Q: The target is an XRE family transcriptional regulator from Eubacteriales: MIELGEKLKALRTENHLRQDQVARLVNVEKSSISMYETGMRQPSYTTLVRLADVFNVTTDYLLGRKNSSPLDLSGLTAAEAEMINQLVASMTDKNRKLEELKR

The starting nanobody, numbered sequentially, is: QVQLQESGGGLVQPGGSLRLSCAASGFTFSDANMRWYRQAPGEEREFVAFIFKSGSAPNYADSVKGRFTISRDNGKNTLYLQMNSLKPEDTAVYFCVANRRYRPNSWGQGTQVTVSS

A model of the two together, with the target as the first chain:
């Protein structure tokens, strides 16, 4: 889970936070944050959720699942959600065609 | 367009109080975690206080704990920082910062707080 540690360090640095400040926000020892960032230890599921909440990301993002930032469409009308789905499909299809042209 | 407008800064004597406000627009305020940072001349930006989008679990830098109180009013799209027992060391530009999901942090222009006799 080196990827988790790298993401945590990037998020912390982008937010101008020291390791001890993140530790206080999620109620762990400073040394725990250092170990998470270097991959020497993995956070408990509870700590992982707290980290995600502090940085306003999902646990899937922290864990590197699917390399996507899921859109929250729950506040949209059905028509609006369909428009977003069509845009995503169009961009995805364009990217796929560009990959096919590579030899 | 995200806008964060701080107000309430000024000159105050040591031991005095100020209340900073940050009016937010251009995004769903209740979906963002909010923070206060400060920057004194010649120094790096310093974390001051954090509050979750729900309004729960405020957290503070050690240097301000017990003296400052962060709060938010999601009905008014406003973030607050109550600063009591101010010290000369609190002199800085104070920034309101919005952390929206999957967006870069948005920063206000800052408001100057000067603590001097």
């Amino acid at each position: 889970m080196i990827e988790l540690g790298e993401k945590l360090k990037a998020l912390r640095t982008e937010n101008h936070l020291r390791q001890d400040q993140v530790a206080r926000l999620v109620n762990v020892e400073k040394s725990s944050i250092s170990m998470y960032e270097t991959g020497m230890r993995q956070p408990s599921y509870t700590t992982l959720v707290r980290l995600a909440d502090v940085f306003n990301v999902t646990t899937d993002y922290l864990l590197g699942r699917k390399n996507s930032s899921p859109l929250d469409l729950s506040g949209l009308t059905a028509a609006e959600a369909e428009m977003i789905n069509q845009l995503v499909a169009s961009m995805t299809d364009k990217n796929r065609k560009l990959e096919e042209l590579k030899r | 367009q995200v806008q964060l407008q701080e107000s309430g800064g000024g000159l105050v004597q040591p031991g005095g109080s100020l209340r900073l406000s940050c009016a937010a627009s251009g995004f769903t305020f209740s979906d963002a975690n909010m923070r206060w940072y400060r920057q004194a001349p010649g120094e790096e930006r310093e974390f001051v206080a954090f509050i979750f989008k729900s309004g729960s679990a405020p957290n503070y830098a050690d240097s301000v704990k017990g003296r400052f109180t962060i709060s938010r009013d999601n009905g008014k799209n406003t973030l607050y920082l109550q600063m009591n027992s101010l010290k000369p060391e609190d002199t800085a530009v104070y920034f309101c910062v919005a952390n929206r999901r999957y967006r870069p942090n948005s920063w206000g222009q800052g408001t100057q707080v000067t603590v001097s006799s």

A: All structures and binding effects discussed here are computed predictions, not measurements.

Q: The first step is Arg101→Phe in the nanobody's CDR3, where arginine hydrogen-bonds to target Asn56 and rests against it. What happens?

A: It is predicted to boost binding and becomes the reference. Phenylalanine lies against target Asn56, Val57, Thr58 and Pro70, and binder Tyr102 gains a backbone-to-backbone hydrogen bond with Asn56. The ring's broader coverage probably outweighs arginine's lost bond.

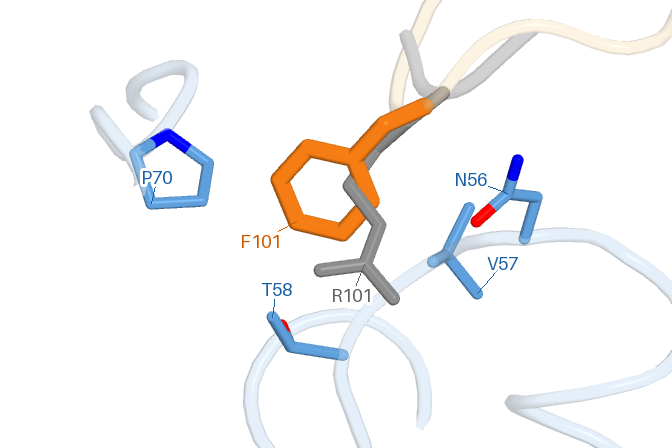
Arg101→Phe, with the old side chain gray, the new one orange, and target Asn56, Val57, Thr58 and Pro70 blue. These views use one predicted model apiece and draw its polar contacts as dashes; only those that persist from model to model count as bonds in the text.

Q: What about Phe101→Arg + Arg103→Ser + Asn105→Asp? Besides that ring, it replaces an arginine grazing target Ser69 and an asparagine hydrogen-bonded to target Asn15.

A: The combination is predicted to be harmful. Arg101 touches only target Asn56, Ser103 has no stable contact, and Asp105 merely brushes target Glu14 and Asn15. Binder Tyr102 also loses its bond to Asn56, though other bonds form. No single substitution can be blamed.

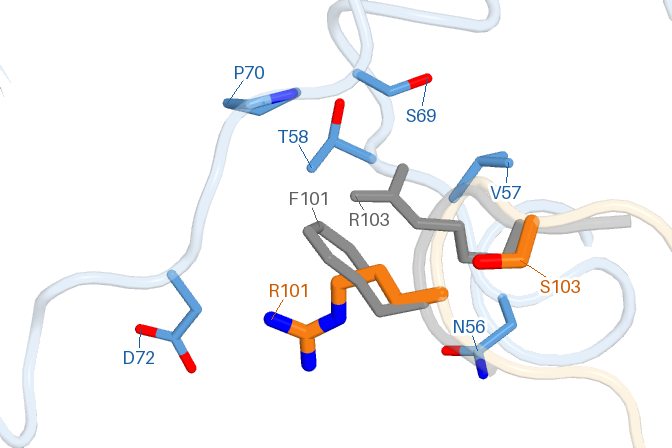
Phe101→Arg + Arg103→Ser, with target Asn56, Val57, Thr58, Ser69 and Pro70.

Q: And Phe101→Met, on the patch formed by target Asn56, Val57, Thr58 and Pro70?

A: That is predicted to diminish binding, so phenylalanine stays. Methionine reaches only Asn56, and binder Tyr102 loses its backbone bond there. A flat ring seems to span this surface better than a flexible chain.

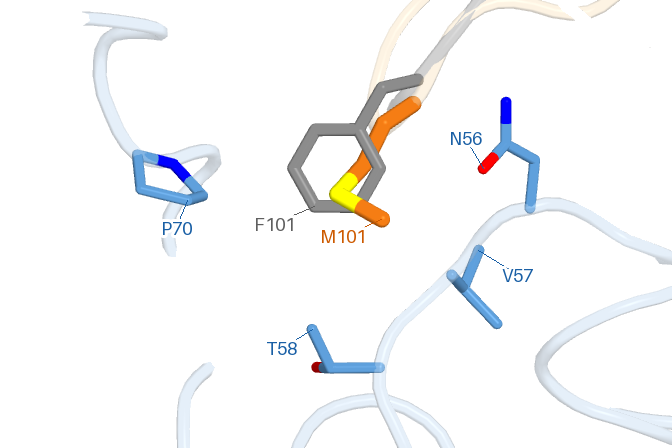
Phe101→Met, with target Asn56, Val57, Thr58 and Pro70.

Q: In CDR1, Asp31 hydrogen-bonds through its backbone to target Asn56. What does Asp31→Glu do?

A: It is predicted to be harmless, without benefit, and the reference stands. Glutamate keeps the bond, as expected for a main-chain contact.

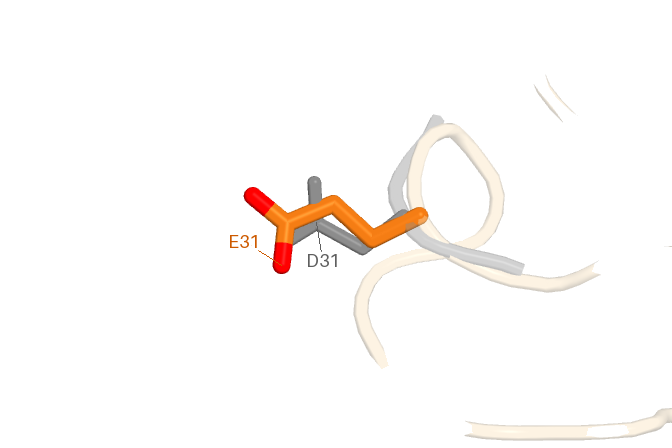
Asp31→Glu, with no target residue near enough to draw.

Q: Binder Tyr102 pairs with the backbone of target Asn56 and touches Val57, Thr58, Tyr61, Ser69 and Pro70. How does Tyr102→Met fare?

A: It is predicted to boost binding greatly, giving a new reference. Methionine keeps the backbone bond and lies against just target Val57 and Tyr61, while binder Phe101 leaves target Pro70. A flexible, nonpolar chain may fit better here, but the shrinking contacts do not explain so large a gain.

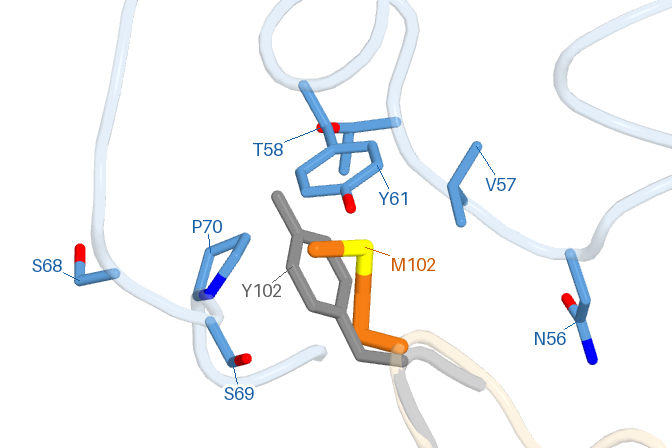
Tyr102→Met, with target Asn56, Val57, Thr58, Tyr61, Ser69 and Pro70.

Q: What about Arg100→Leu, at a CDR3 position that only skims target Asn56?

A: Predicted binding is about unchanged, and arginine stays. Leucine skims Asn56 too, suggesting that neither side chain contributes much.

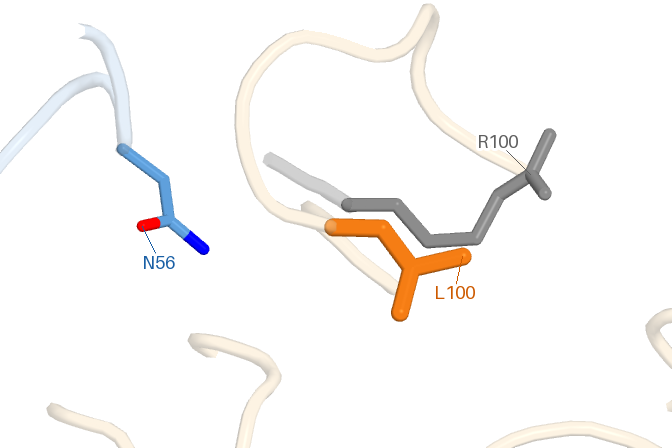
Arg100→Leu, with target Asn56.

Q: Its neighbor Asn99 hydrogen-bonds to the backbone of target Phe55 and, through its own backbone, to Asn56. What follows from Asn99→Leu?

A: The substitution is predicted to be very harmful. The Asn56 bond survives, but the Phe55 bond goes. Leucine is similar in size yet lacks the amide, so it probably leaves a polar backbone group covered and unpartnered.

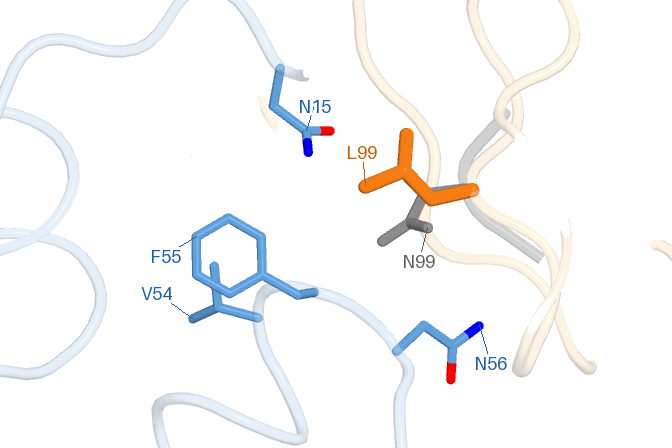
Asn99→Leu, with target Asn15, Val54, Phe55 and Asn56.

Q: Next is Asp31→Ser + Asn33→Trp + Phe52→Trp. Asp31 bonds to target Asn56, Asn33 in CDR1 bonds to the backbone of target Asp53 and Val54, and Phe52 in CDR2 rests on that same pair.

A: Together they are predicted to diminish binding sharply. Both tryptophans lean on Asp53 and Val54, with Trp33 also reaching Asn56, but the hydrogen bonds from positions 31 and 33 vanish. So does binder Asn99's bond to target Phe55. Bulk seems a poor replacement for those bonds, though the individual effects cannot be separated.

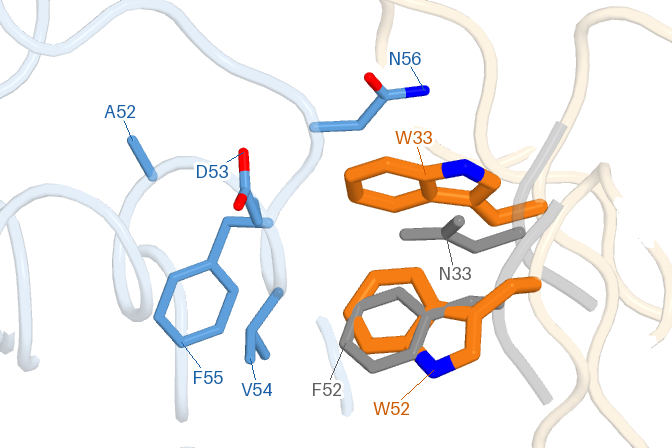
Asn33→Trp + Phe52→Trp, with target Asp53, Val54, Phe55 and Asn56.

Q: Ala32 in CDR1 makes only glancing contact with target Asn56. What about Ala32→Val?

A: It is predicted to be harmful. Valine has no lasting target contact, although binder Phe101 picks up target Asp72 and binder Met102 picks up target Pro70. The contacts do not explain the loss; branching may disturb the loop.

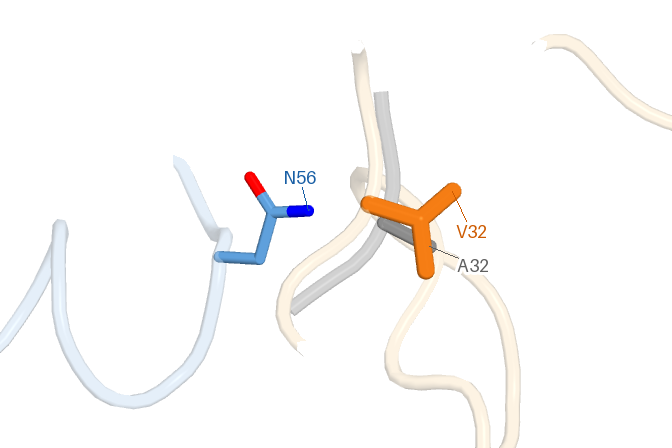
Ala32→Val, with target Asn56.

Q: And Ala32→Leu, replacing the same alanine beside target Asn56?

A: Here the predicted harm is large, so alanine remains. Leucine likewise finds no steady partner. Both results suggest there is little room at this point in CDR1.

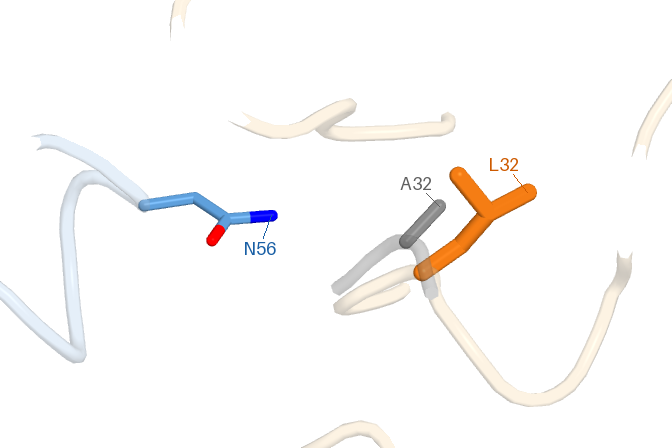
Ala32→Leu, with target Asn56.

Q: What does Asn33→His do alone, given asparagine's bonds to the backbone of target Asp53 and Val54?

A: Binding is predicted to diminish. Histidine keeps the Asp53 bond and touches target Asn56 but loses the Val54 bond, and binder Asn99 loses its bond to target Phe55. The ring probably cannot reproduce the small amide's geometry.

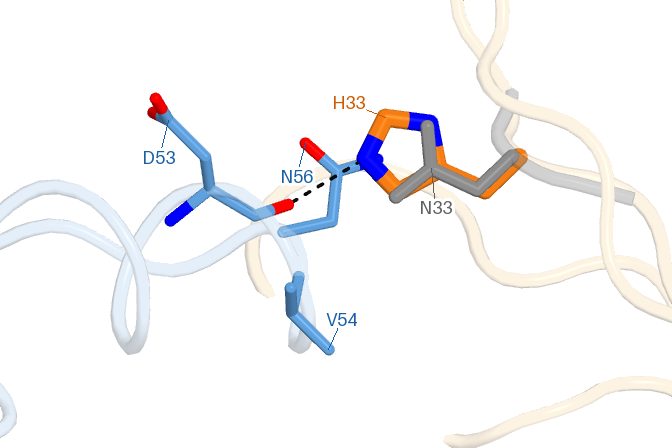
Asn33→His, with target Asp53, Val54 and Asn56.

Q: Asp31→Glu returns, now with binder Met102 present. The aspartate's backbone still bonds to target Asn56. What is the outcome?

A: Again it is predicted to be harmless and is not adopted. The bond persists, and glutamate comes near the similarly charged target Asp72 at no apparent cost.

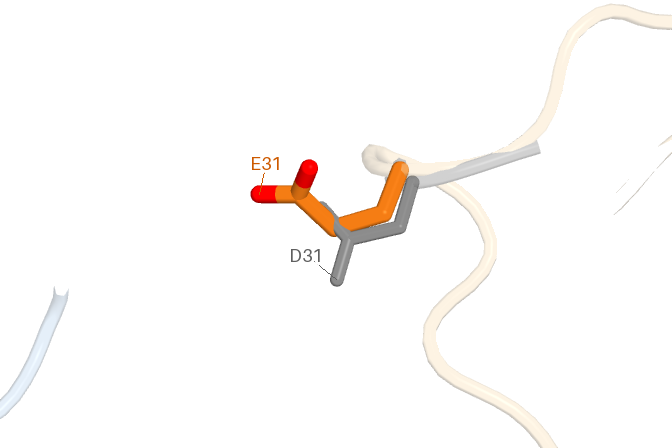
Asp31→Glu, with no target residue within drawing range.

Q: How about Phe52→Tyr, where the binder's ring sits against target Asp53 and Val54?

A: The prediction is neutral, leaving the reference as it is. Tyrosine makes the same contacts, and its hydroxyl appears to add nothing.

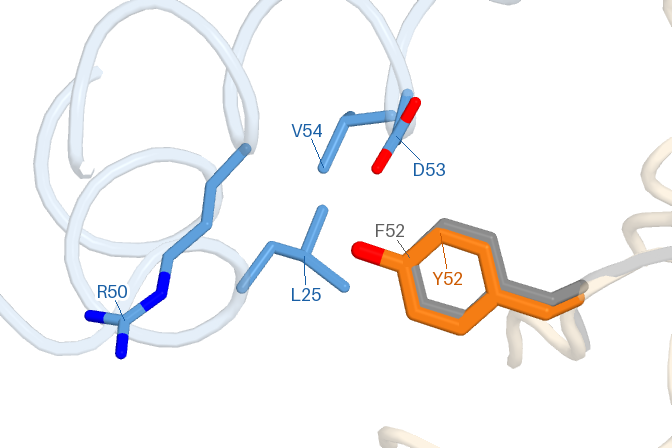
Phe52→Tyr, with target Leu25, Arg50, Asp53 and Val54.

Q: In the reference, Arg103 of CDR3 has no stable target contact. What does Arg103→Pro bring?

A: It is predicted to be harmful. Proline touches target Val57, while binder Phe101 shifts from Val57 to target Pro70. Proline's restricted backbone may reshape the loop, making a contact at another's expense.

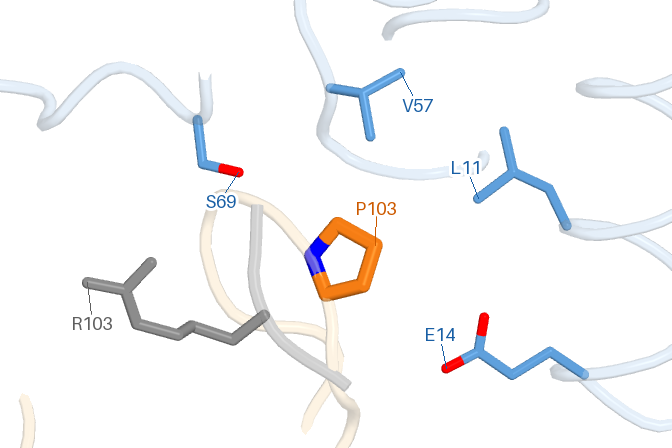
Arg103→Pro, with target Leu11, Glu14, Val57 and Ser69.

Q: Consider Phe52→His + Ser54→Asp + Asn105→Leu. Phe52 touches target Asp53 and Val54, Ser54 in CDR2 has no regular partner, and Asn105 hydrogen-bonds to target Asn15.

A: This step is predicted to be helpful, and all three substitutions enter the reference. Neither His52 nor Asp54 holds a target contact, while Leu105 nestles against Asn15 instead of bonding to it. That packing may help, but the contacts offer no clear explanation, and no substitution earns the credit alone.

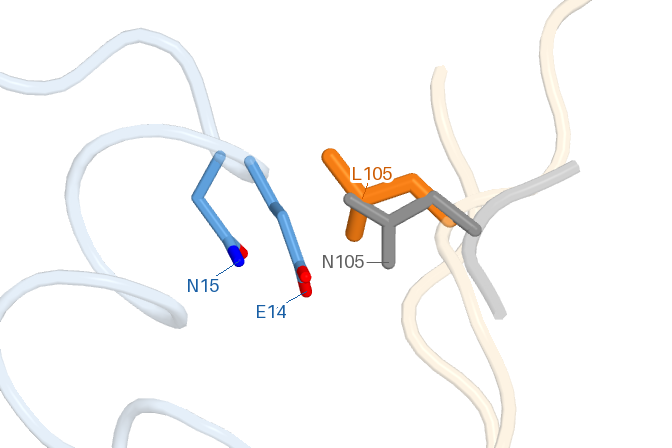
Asn105→Leu, with target Glu14 and Asn15.

Q: What about Asn33→Ile, replacing the amide bonded to the backbone of target Asp53 and Val54?

A: Isoleucine is predicted to diminish binding. It rests against target Asn56 but makes neither bond, and binder Asp31 loses its bond to Asn56. This again suggests that position 33 needs well-placed polar atoms.

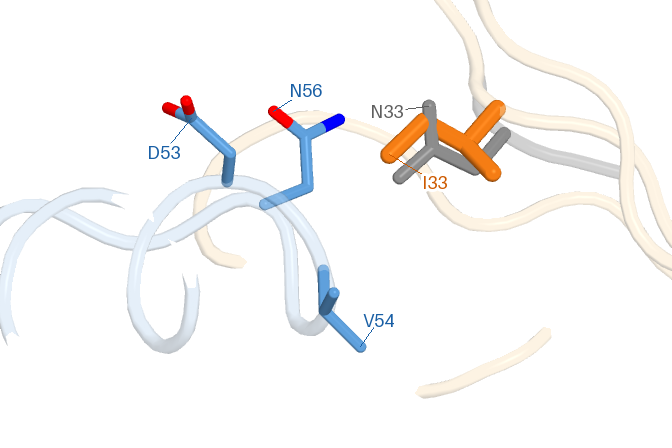
Asn33→Ile, with target Asp53, Val54 and Asn56.

Q: And Asn33→Trp + Arg100→Lys + Met102→Trp? Asn33 makes those same bonds, Arg100 brushes target Asn56, and Met102 bonds to Asn56 while touching target Val57 and Tyr61.

A: The set is predicted to be very harmful. The nanobody cannot be placed reliably on the target, so no new contacts can be described. Two tryptophans might crowd the interface, but that is conjecture.

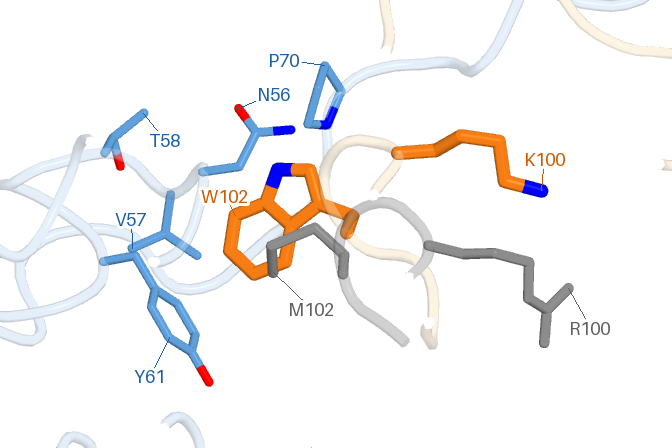
Arg100→Lys + Met102→Trp, with target Asn56, Val57, Thr58, Tyr61 and Pro70.

Q: What of Asn33→Arg + Asn59→Leu + Met102→Asn? Asn33 and Met102 start with the same partners, and Asn59 in CDR2 lies against target Arg24 and Leu25.

A: Binding is predicted to diminish greatly. Arg33 forms a salt bridge with target Asp53 and hydrogen-bonds to its backbone and to Asn56, but loses the Val54 bond. Leu59 retains only Leu25, and Asn102 keeps only its backbone bond. Binder Asp31 and Asn99 lose their bonds to target Asn56 and Phe55, respectively. The salt bridge apparently cannot offset these losses, though the blame cannot be apportioned.

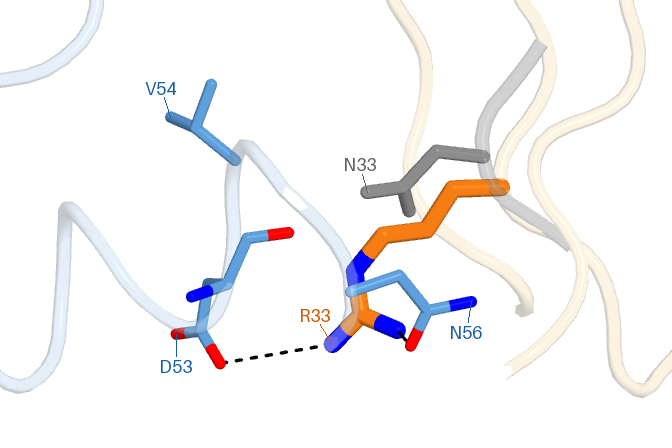
Asn33→Arg, with target Asp53, Val54 and Asn56.

Q: Which design is best overall?

A: The one carrying Phe52→His + Ser54→Asp + Arg101→Phe + Tyr102→Met + Asn105→Leu. It is predicted to bind far better than the start, with a confidently modelled interface. Its sequence is: QVQLQESGGGLVQPGGSLRLSCAASGFTFSDANMRWYRQAPGEEREFVAFIHKDGSAPNYADSVKGRFTISRDNGKNTLYLQMNSLKPEDTAVYFCVANRFMRPLSWGQGTQVTVSS

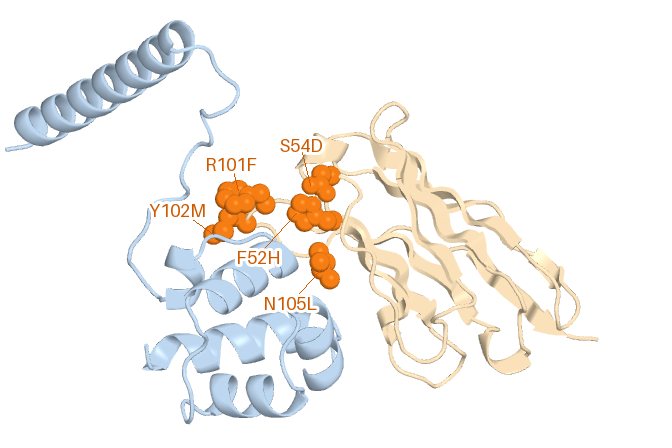
The final complex, with the target pale blue, the binder pale orange and the changed side chains as orange spheres.

Q: What does this target want from a binder?

A: The predictions favor hydrogen bonds along the target stretch from Asp53 to Asn56, made by the small amides of binder Asn33 and Asn99 and the backbones of positions 31, 99 and 102. Beside these, they favor nonpolar packing around target Val57, with an aromatic ring at binder position 101 and methionine at 102.

In the best model, binder Arg35, Tyr37, Arg45, Leu105 and Trp107 gather around target Asn15 and His16, while binder Phe47, Phe50, Asn59 and Asp62 cover target Leu17, Gln21, Arg24 and Leu25. None of those positions is varied alone, so their preferences remain uncertain.

In the binder, Glu31, Tyr52 and Leu100 appear tolerated. The predictions argue against enlarging Ala32, replacing Asn33 or Asn99 with bulky or nonpolar residues, and placing proline at 103, even when new contacts result.